Minibinder mutations against a Cytophagales carboxypeptidase regulatory-like domain protein

The target was a carboxypeptidase regulatory-like domain-containing protein from Cytophagales, and the sequence used may be just one domain of it. The site lay mostly on its strands and nearby loops, a surface of mixed aromatic, aliphatic and charged side chains. Nothing was measured in the lab: the structures were predicted, and each effect was judged from the modelled interface.

Target sequence: MFKKVIYTLVALLGFTLCTQAQTAPQSIITGKITDENGTAIKAKIRLIDVAENKVIGEVNETTPSKEHHFEFKGNYQEGKYLMYVSAAGYMFYSTYIALDYSEKTPKILNIRLKKLK

Starting binder sequence: SEENKRLMRRFIRRARRLLRQARNGEVSEEEGEELLQEISEDFFALIPDEAFGANNSDGELMSLFIEFLGIVIEIREALEEMAQ

Structure prediction before any mutation:
Amino acid sequence: MFKKVIYTLVALLGFTLCTQAQTAPQSIITGKITDENGTAIKAKIRLIDVAENKVIGEVNETTPSKEHHFEFKGNYQEGKYLMYVSAAGYMFYSTYIALDYSEKTPKILNIRLKKLK
Amino acid sequence: SEENKRLMRRFIRRARRLLRQARNGEVSEEEGEELLQEISEDFFALIPDEAFGANNSDGELMSLFIEFLGIVIEIREALEEMAQ
């Protein structure tokens, strides 16, 4: 009796530790890039890992569609990220992105760019 | 190059000065947006495209870039508060 309970508890602990030992689950960051009127813009996007001090993703030109203009998909560590968006004739845009393993994926970011004056 | 980093630090200082001015109401929203655009264009002109490559080993350049973008986010937040 006790041996079966201990084995079951050890298996549950082992399963929990295995899920805790995963470095990163898959994360998806996606959304749309538009002008102030909501019209799609072809843009360049860089995703920066602030803690690792490096670019970890790049979209050289967004592909306008009904649902998503860009997608970053990877096993990203929890933490602070920075998205940098540029397009010819528009002011650049940057924003922080917080990734948390407990949050639902995809993380959706809809960005409106201001025209250069 | 080390010269580019010195100039990047100079533009970072100018951006921090603009942030203080925006927070203190010393510039209008329109003036602040115009100054921010000028500072940002000059700053980004100093950064070669290869600095964004996956194999970039120059950590200080990327740190300066990240620092500048953080300041820009704060400036825009301050200017948006003025528009309310």
């Amino acid at each position: 009796m006790f041996k079966k309970v201990i084995y079951t508890l050890v298996a549950l602990l082992g399963f929990t530790l295995c899920t805790q030992a995963q470095t990163a689950p898959q994360s998806i960051i996606t959304g749309k890039i538009t002008d102030e009127n909501g019209t799609a813009i072809k843009a360049k996007i860089r995703l920066i890992d602030v803690a690792e001090n490096k670019v970890i993703g790049e979209v050289n030109e967004t592909t306008p569609s009904k649902e998503h203009h860009f997608e970053f998909k990877g096993n990203y560590q929890e933490g602070k990220y920075l998205m940098y968006v540029s397009a010819a004739g528009y002011m650049f845009y940057s924003t922080y992105i917080a990734l948390d393993y407990s949050e639902k994926t995809p993380k959706i970011l809809n960005i409106r760019l201001k025209k250069l004056k | 190059s080390e010269e580019n980093k010195r100039l990047m630090r100079r533009f970072i200082r100018r951006a921090r000065r603009l942030l203080r001015q925006a927070r203190n109401g010393e510039v209008s929203e329109e003036e602040g947006e115009e100054l921010l655009q000028e500072i940002s264009e000059d700053f980004f002109a100093l950064i070669p495209d290869e600095a964004f490559g996956a194999n970039n080993s120059d950590g200080e350049l990327m740190s300066l870039f990240i620092e500048f973008l953080g300041i820009v986010i704060e400036i825009r937040e301050a200017l948006e508060e003025m528009a309310q």

The 84-residue binder met the target through helix 2, helix 3 and the loop between them. Each trial was built on and compared with the template, meaning the best design up to that point. Mutated residues below always belong to the binder, and the partners they touched belong to the target.

Trial 1 made Leu69→Met and Gly70→Arg in helix 3. Leu69 had nestled among the target's Leu82, Tyr84, Phe92 and Ser94, while Gly70 only grazed Tyr96. Computed binding went down sharply. Met69 no longer reached Ser94, Arg70 lay against Tyr96, and the binder's Ser63 lost its backbone hydrogen bond to Asn53. Unbranched methionine may have fitted less snugly than leucine, or arginine may have crowded the helix.

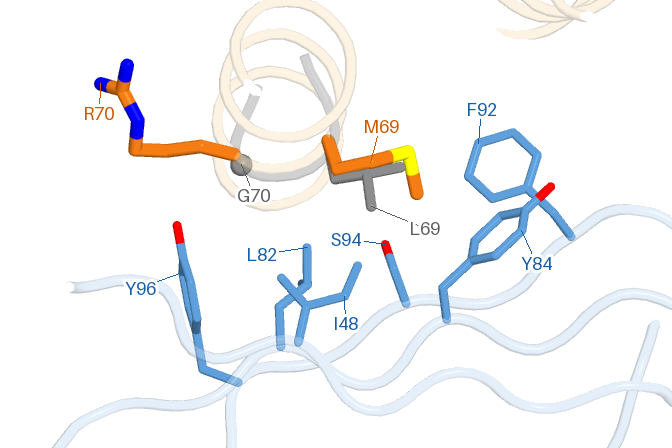
Leu69→Met and Gly70→Arg near Leu82, Tyr84, Phe92 and Tyr96, with old side chains gray, new ones orange and target residues blue. Dashes in these pictures mark polar contacts in a single prediction; some don't hold up in repeat predictions, and the text doesn't count them.

In trial 2, Met62→Glu and Phe65→Glu replaced helix 3 residues that had rested on the target's Asn53 and on its Ile48 and Tyr84, respectively. The variant was a much poorer predicted binder. Glu62 touched Asn53 and Lys54, and Glu65 stayed beside Ile48 while gaining a salt bridge to Arg46 and a hydrogen bond to Tyr84. These polar links probably could not repay the cost of putting a charge where an aromatic ring had covered a nonpolar surface.

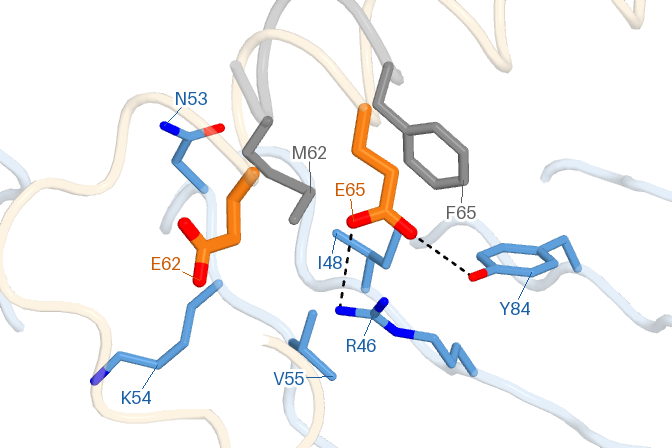
Phe65→Glu and Met62→Glu with the target's Arg46, Ile48, Asn53, Lys54 and Tyr84.

Trial 3 paired Ile66→Leu with Arg76→Phe, both in helix 3. Ile66 had contacted the target's Ile48, Val50 and Asn53, and Arg76 had hydrogen-bonded to the backbone of Phe92. The design ranked far worse. Leu66 missed Val50, Phe76 moved onto Met91, and the binder's Gly59 and Ser63 lost their hydrogen bonds to Asn53. Isoleucine's shape may matter here, as may arginine's ability to donate a hydrogen bond.

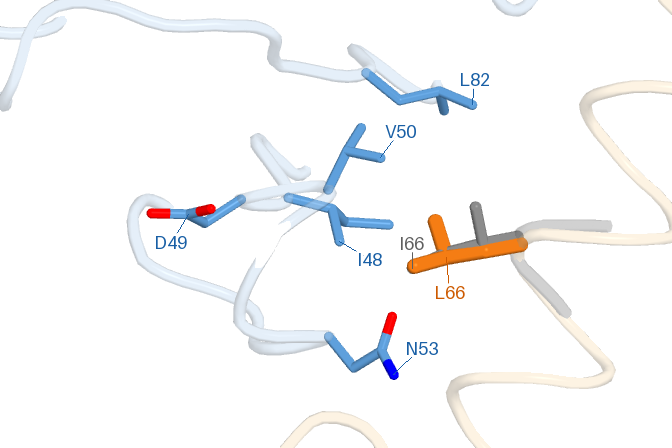
Ile66→Leu with the target's Ile48, Val50 and Asn53.

Trial 4 introduced Gly59→Asn and Arg76→Val into helix 3, where Gly59 had made a backbone hydrogen bond to the target's Asn53 and Arg76 had reached the Phe92 backbone. The modelled interaction got weaker. Asn59 kept its backbone bond, but Val76 found no lasting partner, and the binder's Ser63 lost a hydrogen bond to Asn53. Valine was probably too short to stand in for arginine.

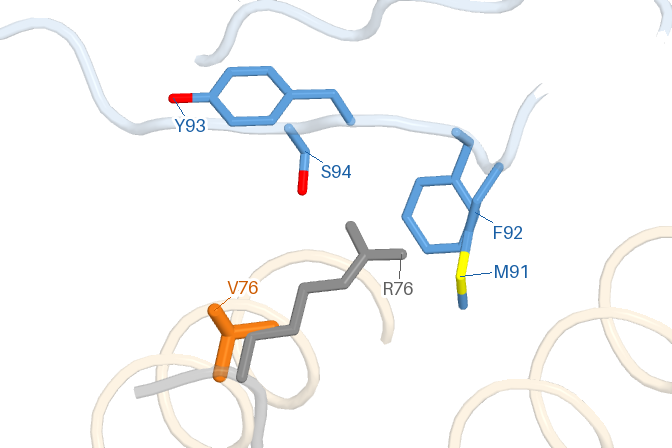
Arg76→Val near the target's Met91, Phe92, Tyr93 and Ser94.

Trial 5 combined Glu33→Lys in helix 2 with Phe52→Ile in the loop. Glu33 had formed a salt bridge with the target's Lys114, and Phe52 had leaned on Arg46 and Val55. Computed binding stayed about level. Lys33 had no regular contact, Ile52 touched Arg46 and made a backbone hydrogen bond to it, and the binder's Asp49 gained salt bridges to Lys44 and Arg46. Either the Lys114 bridge was worth little or the loop's new contacts made up for it.

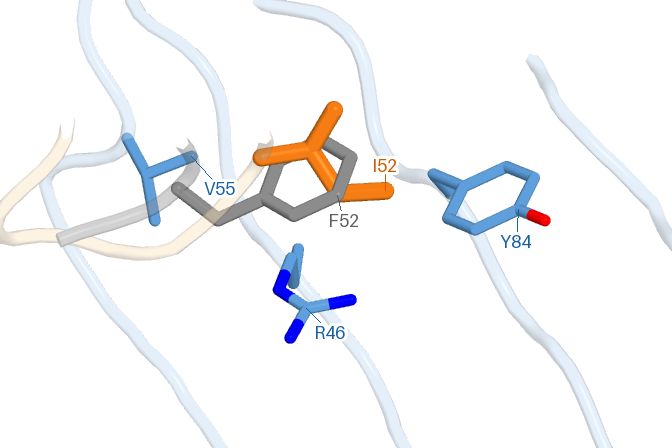
Phe52→Ile with the target's Arg46, Val55 and Tyr84.

Trial 6 shortened side chains with Phe52→Ala and Ile73→Val. Phe52 had sat against the target's Arg46 and Val55, and Ile73, in helix 3, had stretched across Ser94, Thr95 and Tyr96. The variant ranked about the same. Val73 kept those partners, whereas Ala52 made only glancing contacts. The binder's Asp49 engaged Lys44 and its Ala54 engaged Val55 and Glu58, suggesting that the loop had other ways to hold on.

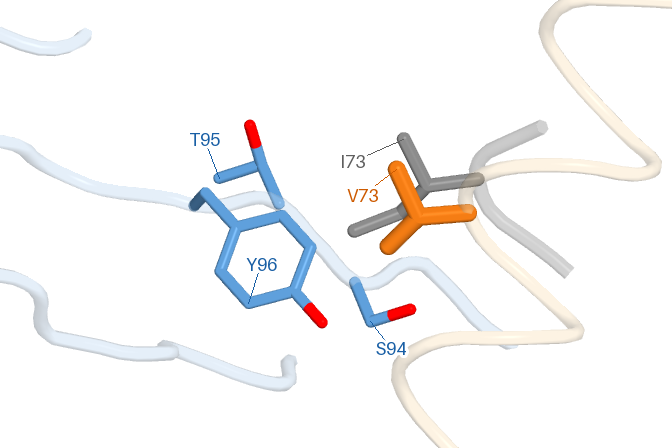
Ile73→Val with the target's Ser94, Thr95 and Tyr96.

Trial 7 made Glu33→Tyr, at the salt bridge to the target's Lys114, and Met62→Gln, at the contact with Asn53. The pair was predicted to diminish binding. Tyr33 lay against Met91 and Lys114, and Gln62 still touched Asn53. Elsewhere, the binder's Phe52 left Arg46, Leu69 left Ser94, and Arg76 shifted its hydrogen bond from the Phe92 backbone to that of Ser94. These scattered changes pointed to no clear cause.

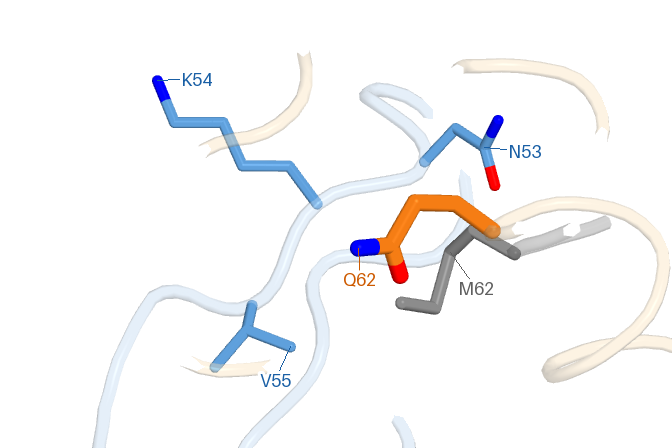
Met62→Gln with the target's Asn53, Lys54 and Val55.

In trial 8 the mutations were Met62→Leu and Leu69→Arg. Met62 had touched the target's Asn53, and Leu69 had occupied the patch formed by Leu82, Tyr84, Phe92 and Ser94. The modelled interaction became far weaker, and the binder shifted position. Leu62 spread onto Ile48, Lys54 and Val55, while Arg69 abandoned Tyr84 and Phe92, reached toward Thr95 and Tyr96, and hydrogen-bonded to Ser94. A long, charged side chain probably could not settle into the largely nonpolar patch.

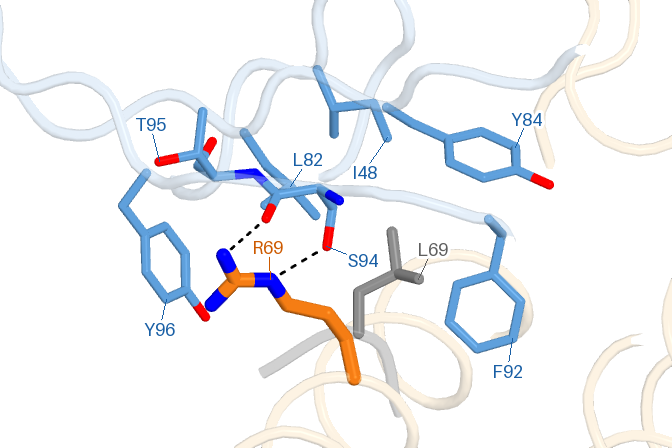
Leu69→Arg among the target's Leu82, Tyr84, Phe92, Ser94, Thr95 and Tyr96.

Trial 9 tested Glu30→Asp in helix 2 and Ser63→Arg in helix 3. Glu30 had just brushed the target's Lys117, and Ser63 had hydrogen-bonded to Asn53 through both backbone and side chain. Predicted binding hardly moved. Asp30 made no consistent contact and Arg63 only skimmed Asn53, so the serine's bonds appeared dispensable, perhaps because water can satisfy such groups equally well.

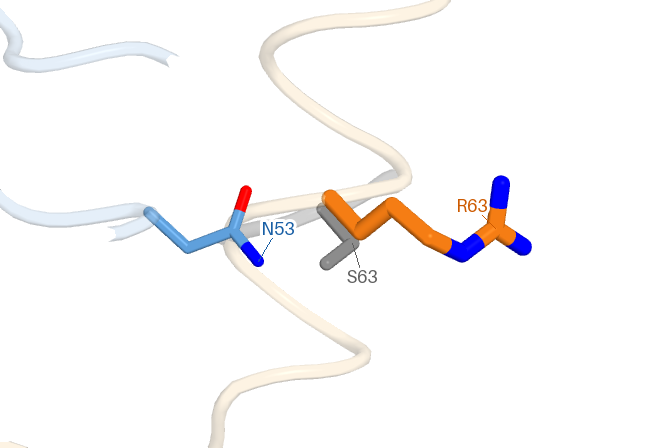
Ser63→Arg beside the target's Asn53.

Trial 10 joined Met62→Glu, next to the target's Asn53, with Ile73→Trp, over Ser94, Thr95 and Tyr96. The result was a comparable predicted binder. Glu62 touched Lys54 and hydrogen-bonded to the Val55 backbone, Trp73 covered Thr95 and Tyr96, and the binder's Ser40 gained a hydrogen bond to the Phe92 backbone. Position 73 seemed to have room for a large ring. Since Glu62 was tolerated here, Phe65→Glu became the likelier cause of the drop in trial 2.

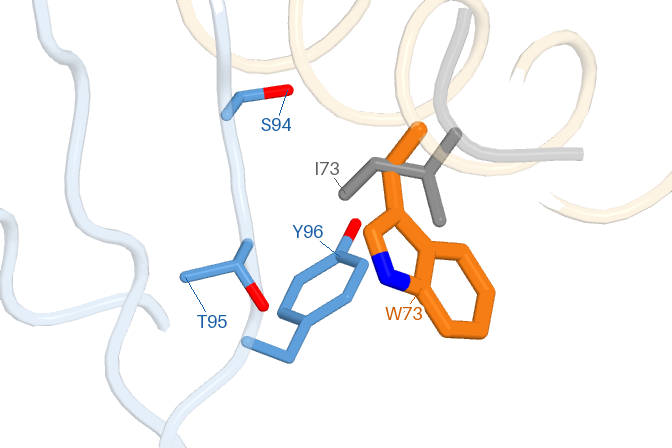
Ile73→Trp with the target's Ser94, Thr95 and Tyr96.

Trial 11 brought Gln37→Tyr to helix 2 and Asp49→Glu to the loop. Gln37 had lain against the target's Met91 and Leu116, while Asp49 had no regular partner. Computed binding went up, and the variant became the template. Tyr37 contacted Leu116 and Lys117 and hydrogen-bonded to the Lys117 backbone, and Glu49 hydrogen-bonded to Ser86. The binder's Ala54 also engaged Val55 and Glu58, although its Gly59 and Ser63 lost their backbone bonds to Asn53. The longer reach of either new side chain could have helped.

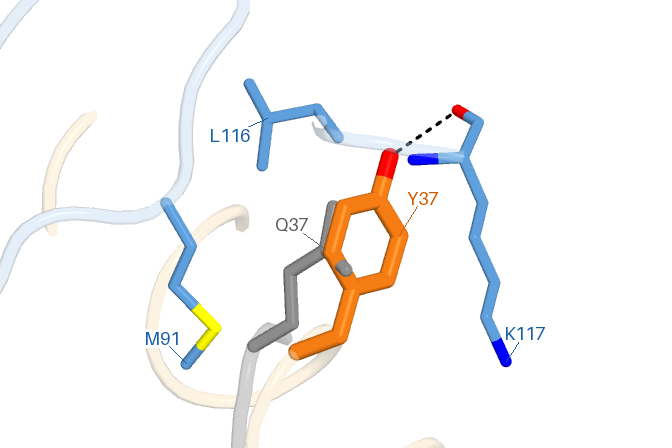
Gln37→Tyr with the target's Met91, Leu116 and Lys117.

Trial 12 added Ala54→Arg in the loop and Gly70→Phe in helix 3. Ala54 had touched the target's Val55 and made a backbone hydrogen bond to Glu58, and Gly70 had been in faint contact with Tyr96. This design ranked worse. Phe70 reached Val50, Leu82 and Tyr96, but Arg54 lost its hold on the target and the binder's Tyr37 stopped resting against Lys117. The loosened loop may have outweighed the added surface, or bulk at position 70 may itself have been unfavorable, as was possible in trial 1.

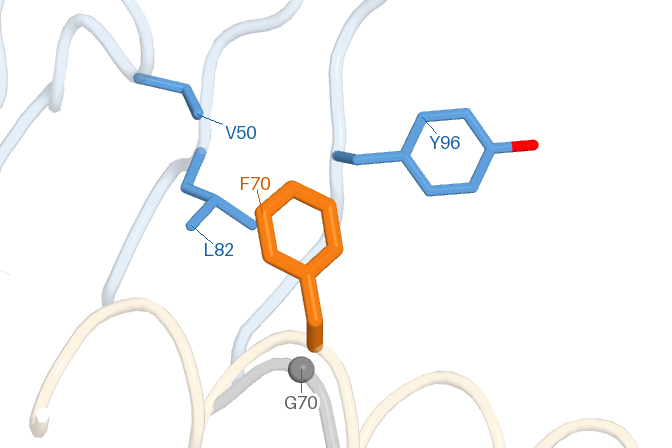
Gly70→Phe with the target's Val50, Leu82 and Tyr96.

Trial 13 made Phe44→Ile in helix 2 and Phe52→Tyr in the loop. The binder's Phe44 had contacted the target's Tyr84 and Phe92, while Phe52 now only grazed Arg46 and Val55. Together the mutations were predicted to boost binding, and both were carried forward. Ile44 kept Phe92, Tyr52 settled against Arg46 and Tyr84, and the binder's Ser63 hydrogen-bonded to Asn53. The smaller isoleucine may have freed space for the loop's ring beside Tyr84, though neither mutation was tested alone.

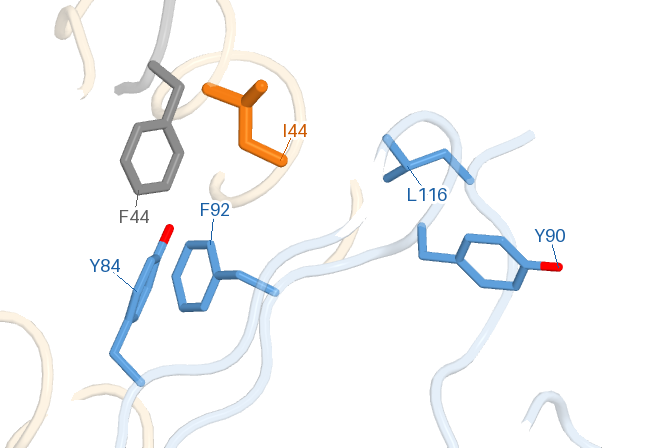
Phe44→Ile near the target's Tyr84, Tyr90, Phe92 and Leu116.

Trial 14 combined the reversion Tyr37→Gln with Val72→Ser in helix 3. In this template Tyr37 had touched the target's Met91 and Lys117, and Val72 had touched Phe92. Computed binding was essentially unchanged, so the template stayed. Gln37 returned to Met91 and Leu116, and Ser72 still met Phe92. Tyrosine therefore seemed unnecessary in this background, which argued against crediting it alone for trial 11.

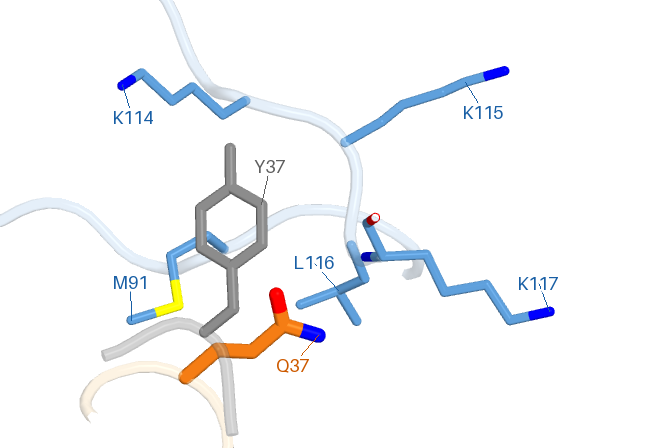
Tyr37→Gln with the target's Met91, Leu116 and Lys117.

Trial 15 used Ser63→Ala, at the hydrogen bonds to the target's Asn53, and again Val72→Ser, beside Phe92. The modelled interaction was about as strong as before. Ala63 made only slight contact with Asn53, Ser72 stayed by Phe92, and the binder's Glu30 and Glu49 gained salt bridges to Lys117 and Arg46, respectively. Together with trials 9 and 14, this suggested that positions 63 and 72 were both forgiving.

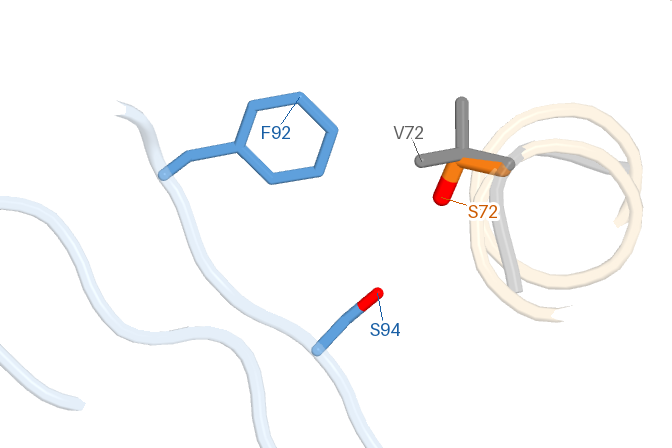
Val72→Ser near the target's Phe92 and Ser94.

In trial 16, Leu69→Lys altered the contact with the target's Leu82, Tyr84, Phe92 and Ser94, and Arg76→Leu replaced a side chain that now lay along Tyr93. The variant ranked far worse. It could not be placed reliably on the target, so there were no new contacts to interpret. A charge in the nonpolar patch was a plausible cause, as in trial 8, but losing Arg76 may have contributed.

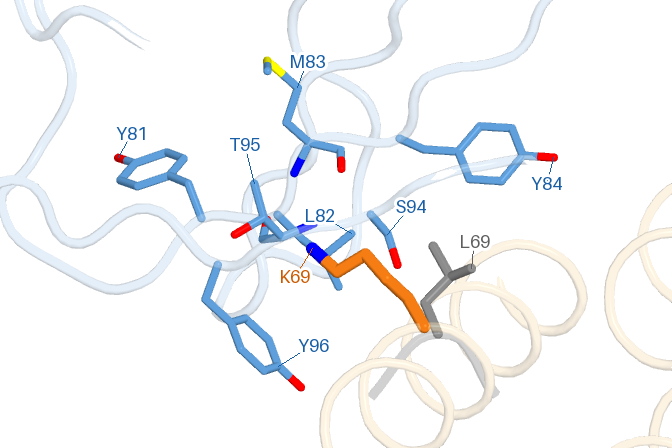
Leu69→Lys overlaid on the template's pose, near the target's Leu82, Tyr84 and Ser94.

Trial 17 paired Ile66→Met with Arg76→Ser. Ile66 had fitted against the target's Ile48, Val50 and Asn53, and Arg76 against Tyr93. Computed binding fell steeply, and the binder's placement was too uncertain to read contacts from. The same positions had changed together in trial 3, so at least one probably mattered greatly, whether for isoleucine's branched shape or for arginine's reach.

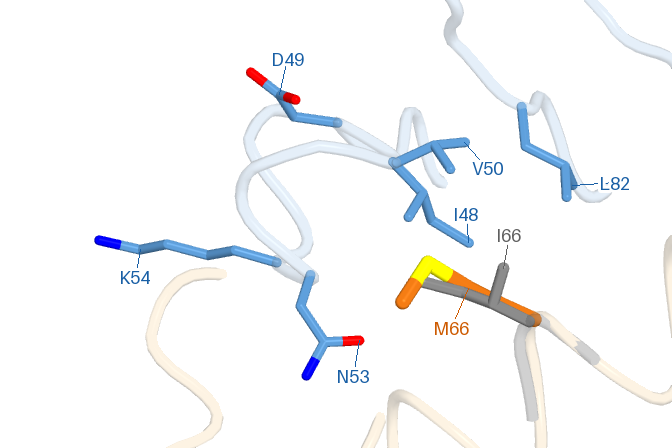
Ile66→Met overlaid on the template's pose, near the target's Ile48, Val50 and Asn53.

Trial 18 made Gly59→Lys, at the backbone hydrogen bond to the target's Asn53, and Ile73→Ala, over Ser94, Thr95 and Tyr96. This gave a poorer predicted binder. Lys59 made no lasting contact, while Ala73 still touched Thr95 and Tyr96 and formed a backbone hydrogen bond to Ser94. The binder's Tyr52 left Arg46 and its Met62 left Asn53. Alanine may have covered too little where valine and tryptophan had sufficed, or position 59 may have favored glycine, which would also fit trial 4.

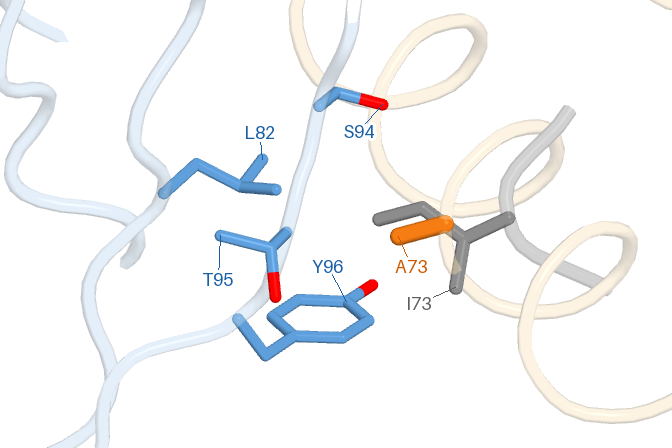
Ile73→Ala with the target's Ser94, Thr95 and Tyr96.

Trial 19 introduced Glu33→Leu, at the salt bridge to the target's Lys114, and Leu69→Thr, in the patch of Leu82, Tyr84, Phe92 and Ser94. The pair was predicted to diminish binding greatly. Leu33 scarcely reached Lys114, and Thr69 kept Leu82 and Ser94 but lost both aromatic partners. Because the salt bridge had been given up without a net penalty in trial 5, the shorter, more polar threonine was the likelier cause.

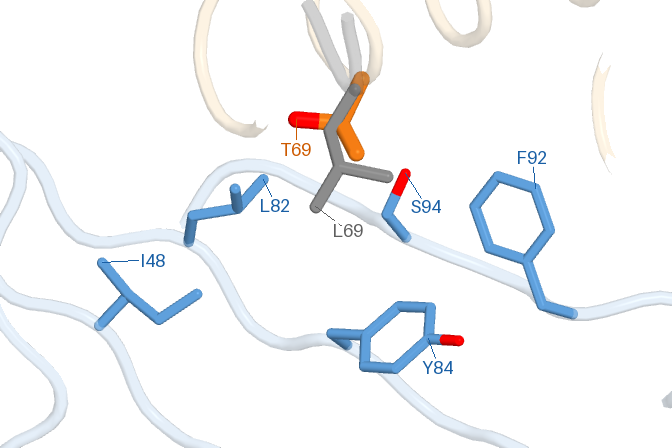
Leu69→Thr among the target's Leu82, Tyr84, Phe92 and Ser94.

The best design overall came from trial 13 and carried Gln37→Tyr, Phe44→Ile, Asp49→Glu and Phe52→Tyr. It was a far better predicted binder than the start, with a confidently modelled interface.

Final binder sequence: SEENKRLMRRFIRRARRLLRQARNGEVSEEEGEELLYEISEDFIALIPEEAYGANNSDGELMSLFIEFLGIVIEIREALEEMAQ

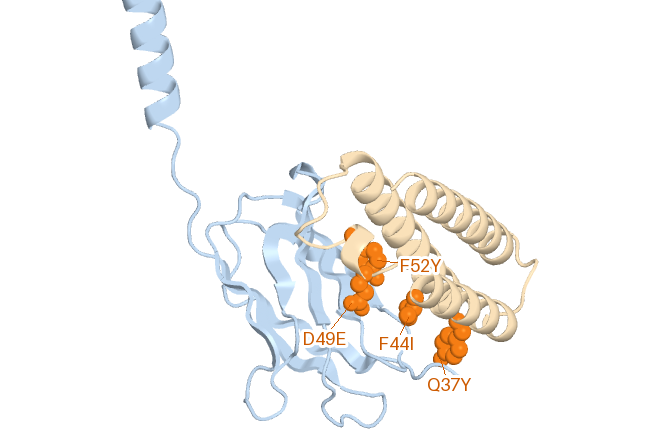
The final complex, with the target pale blue, the binder pale orange and the side chains that differ from the start as orange spheres.

The predictions favored a well-fitted, mostly nonpolar face on the binder's helix 3: leucine at 69 against the target's Leu82, Tyr84 and Phe92, phenylalanine at 65 over Ile48 and Tyr84, and isoleucine at 66 against Ile48 and Val50. Arginine at 76, near Phe92 and Tyr93, was also worth keeping, since every variant without it ranked worse. All of these preferences were inferred from paired mutations.

The computed gains came from helix 2 and the loop. In the best design, the binder's Ile44 sat against the target's Phe92, Tyr52 against Arg46 and Tyr84, and Glu49 formed a salt bridge with Lys44. Position 37 accepted tyrosine or glutamine, position 73 accepted hydrophobic side chains from valine to tryptophan, and positions 63 and 72 tolerated the changes tried.

The predictions argued most strongly against charged or polar residues at binder positions 65 and 69, and even conservative hydrophobic swaps at 66 and 69 appeared in much poorer designs. More tentatively, they favored keeping Ala54, Gly59 and Gly70 small. New salt bridges and hydrogen bonds did not rescue computed binding when the nonpolar fit of helix 3 was disturbed.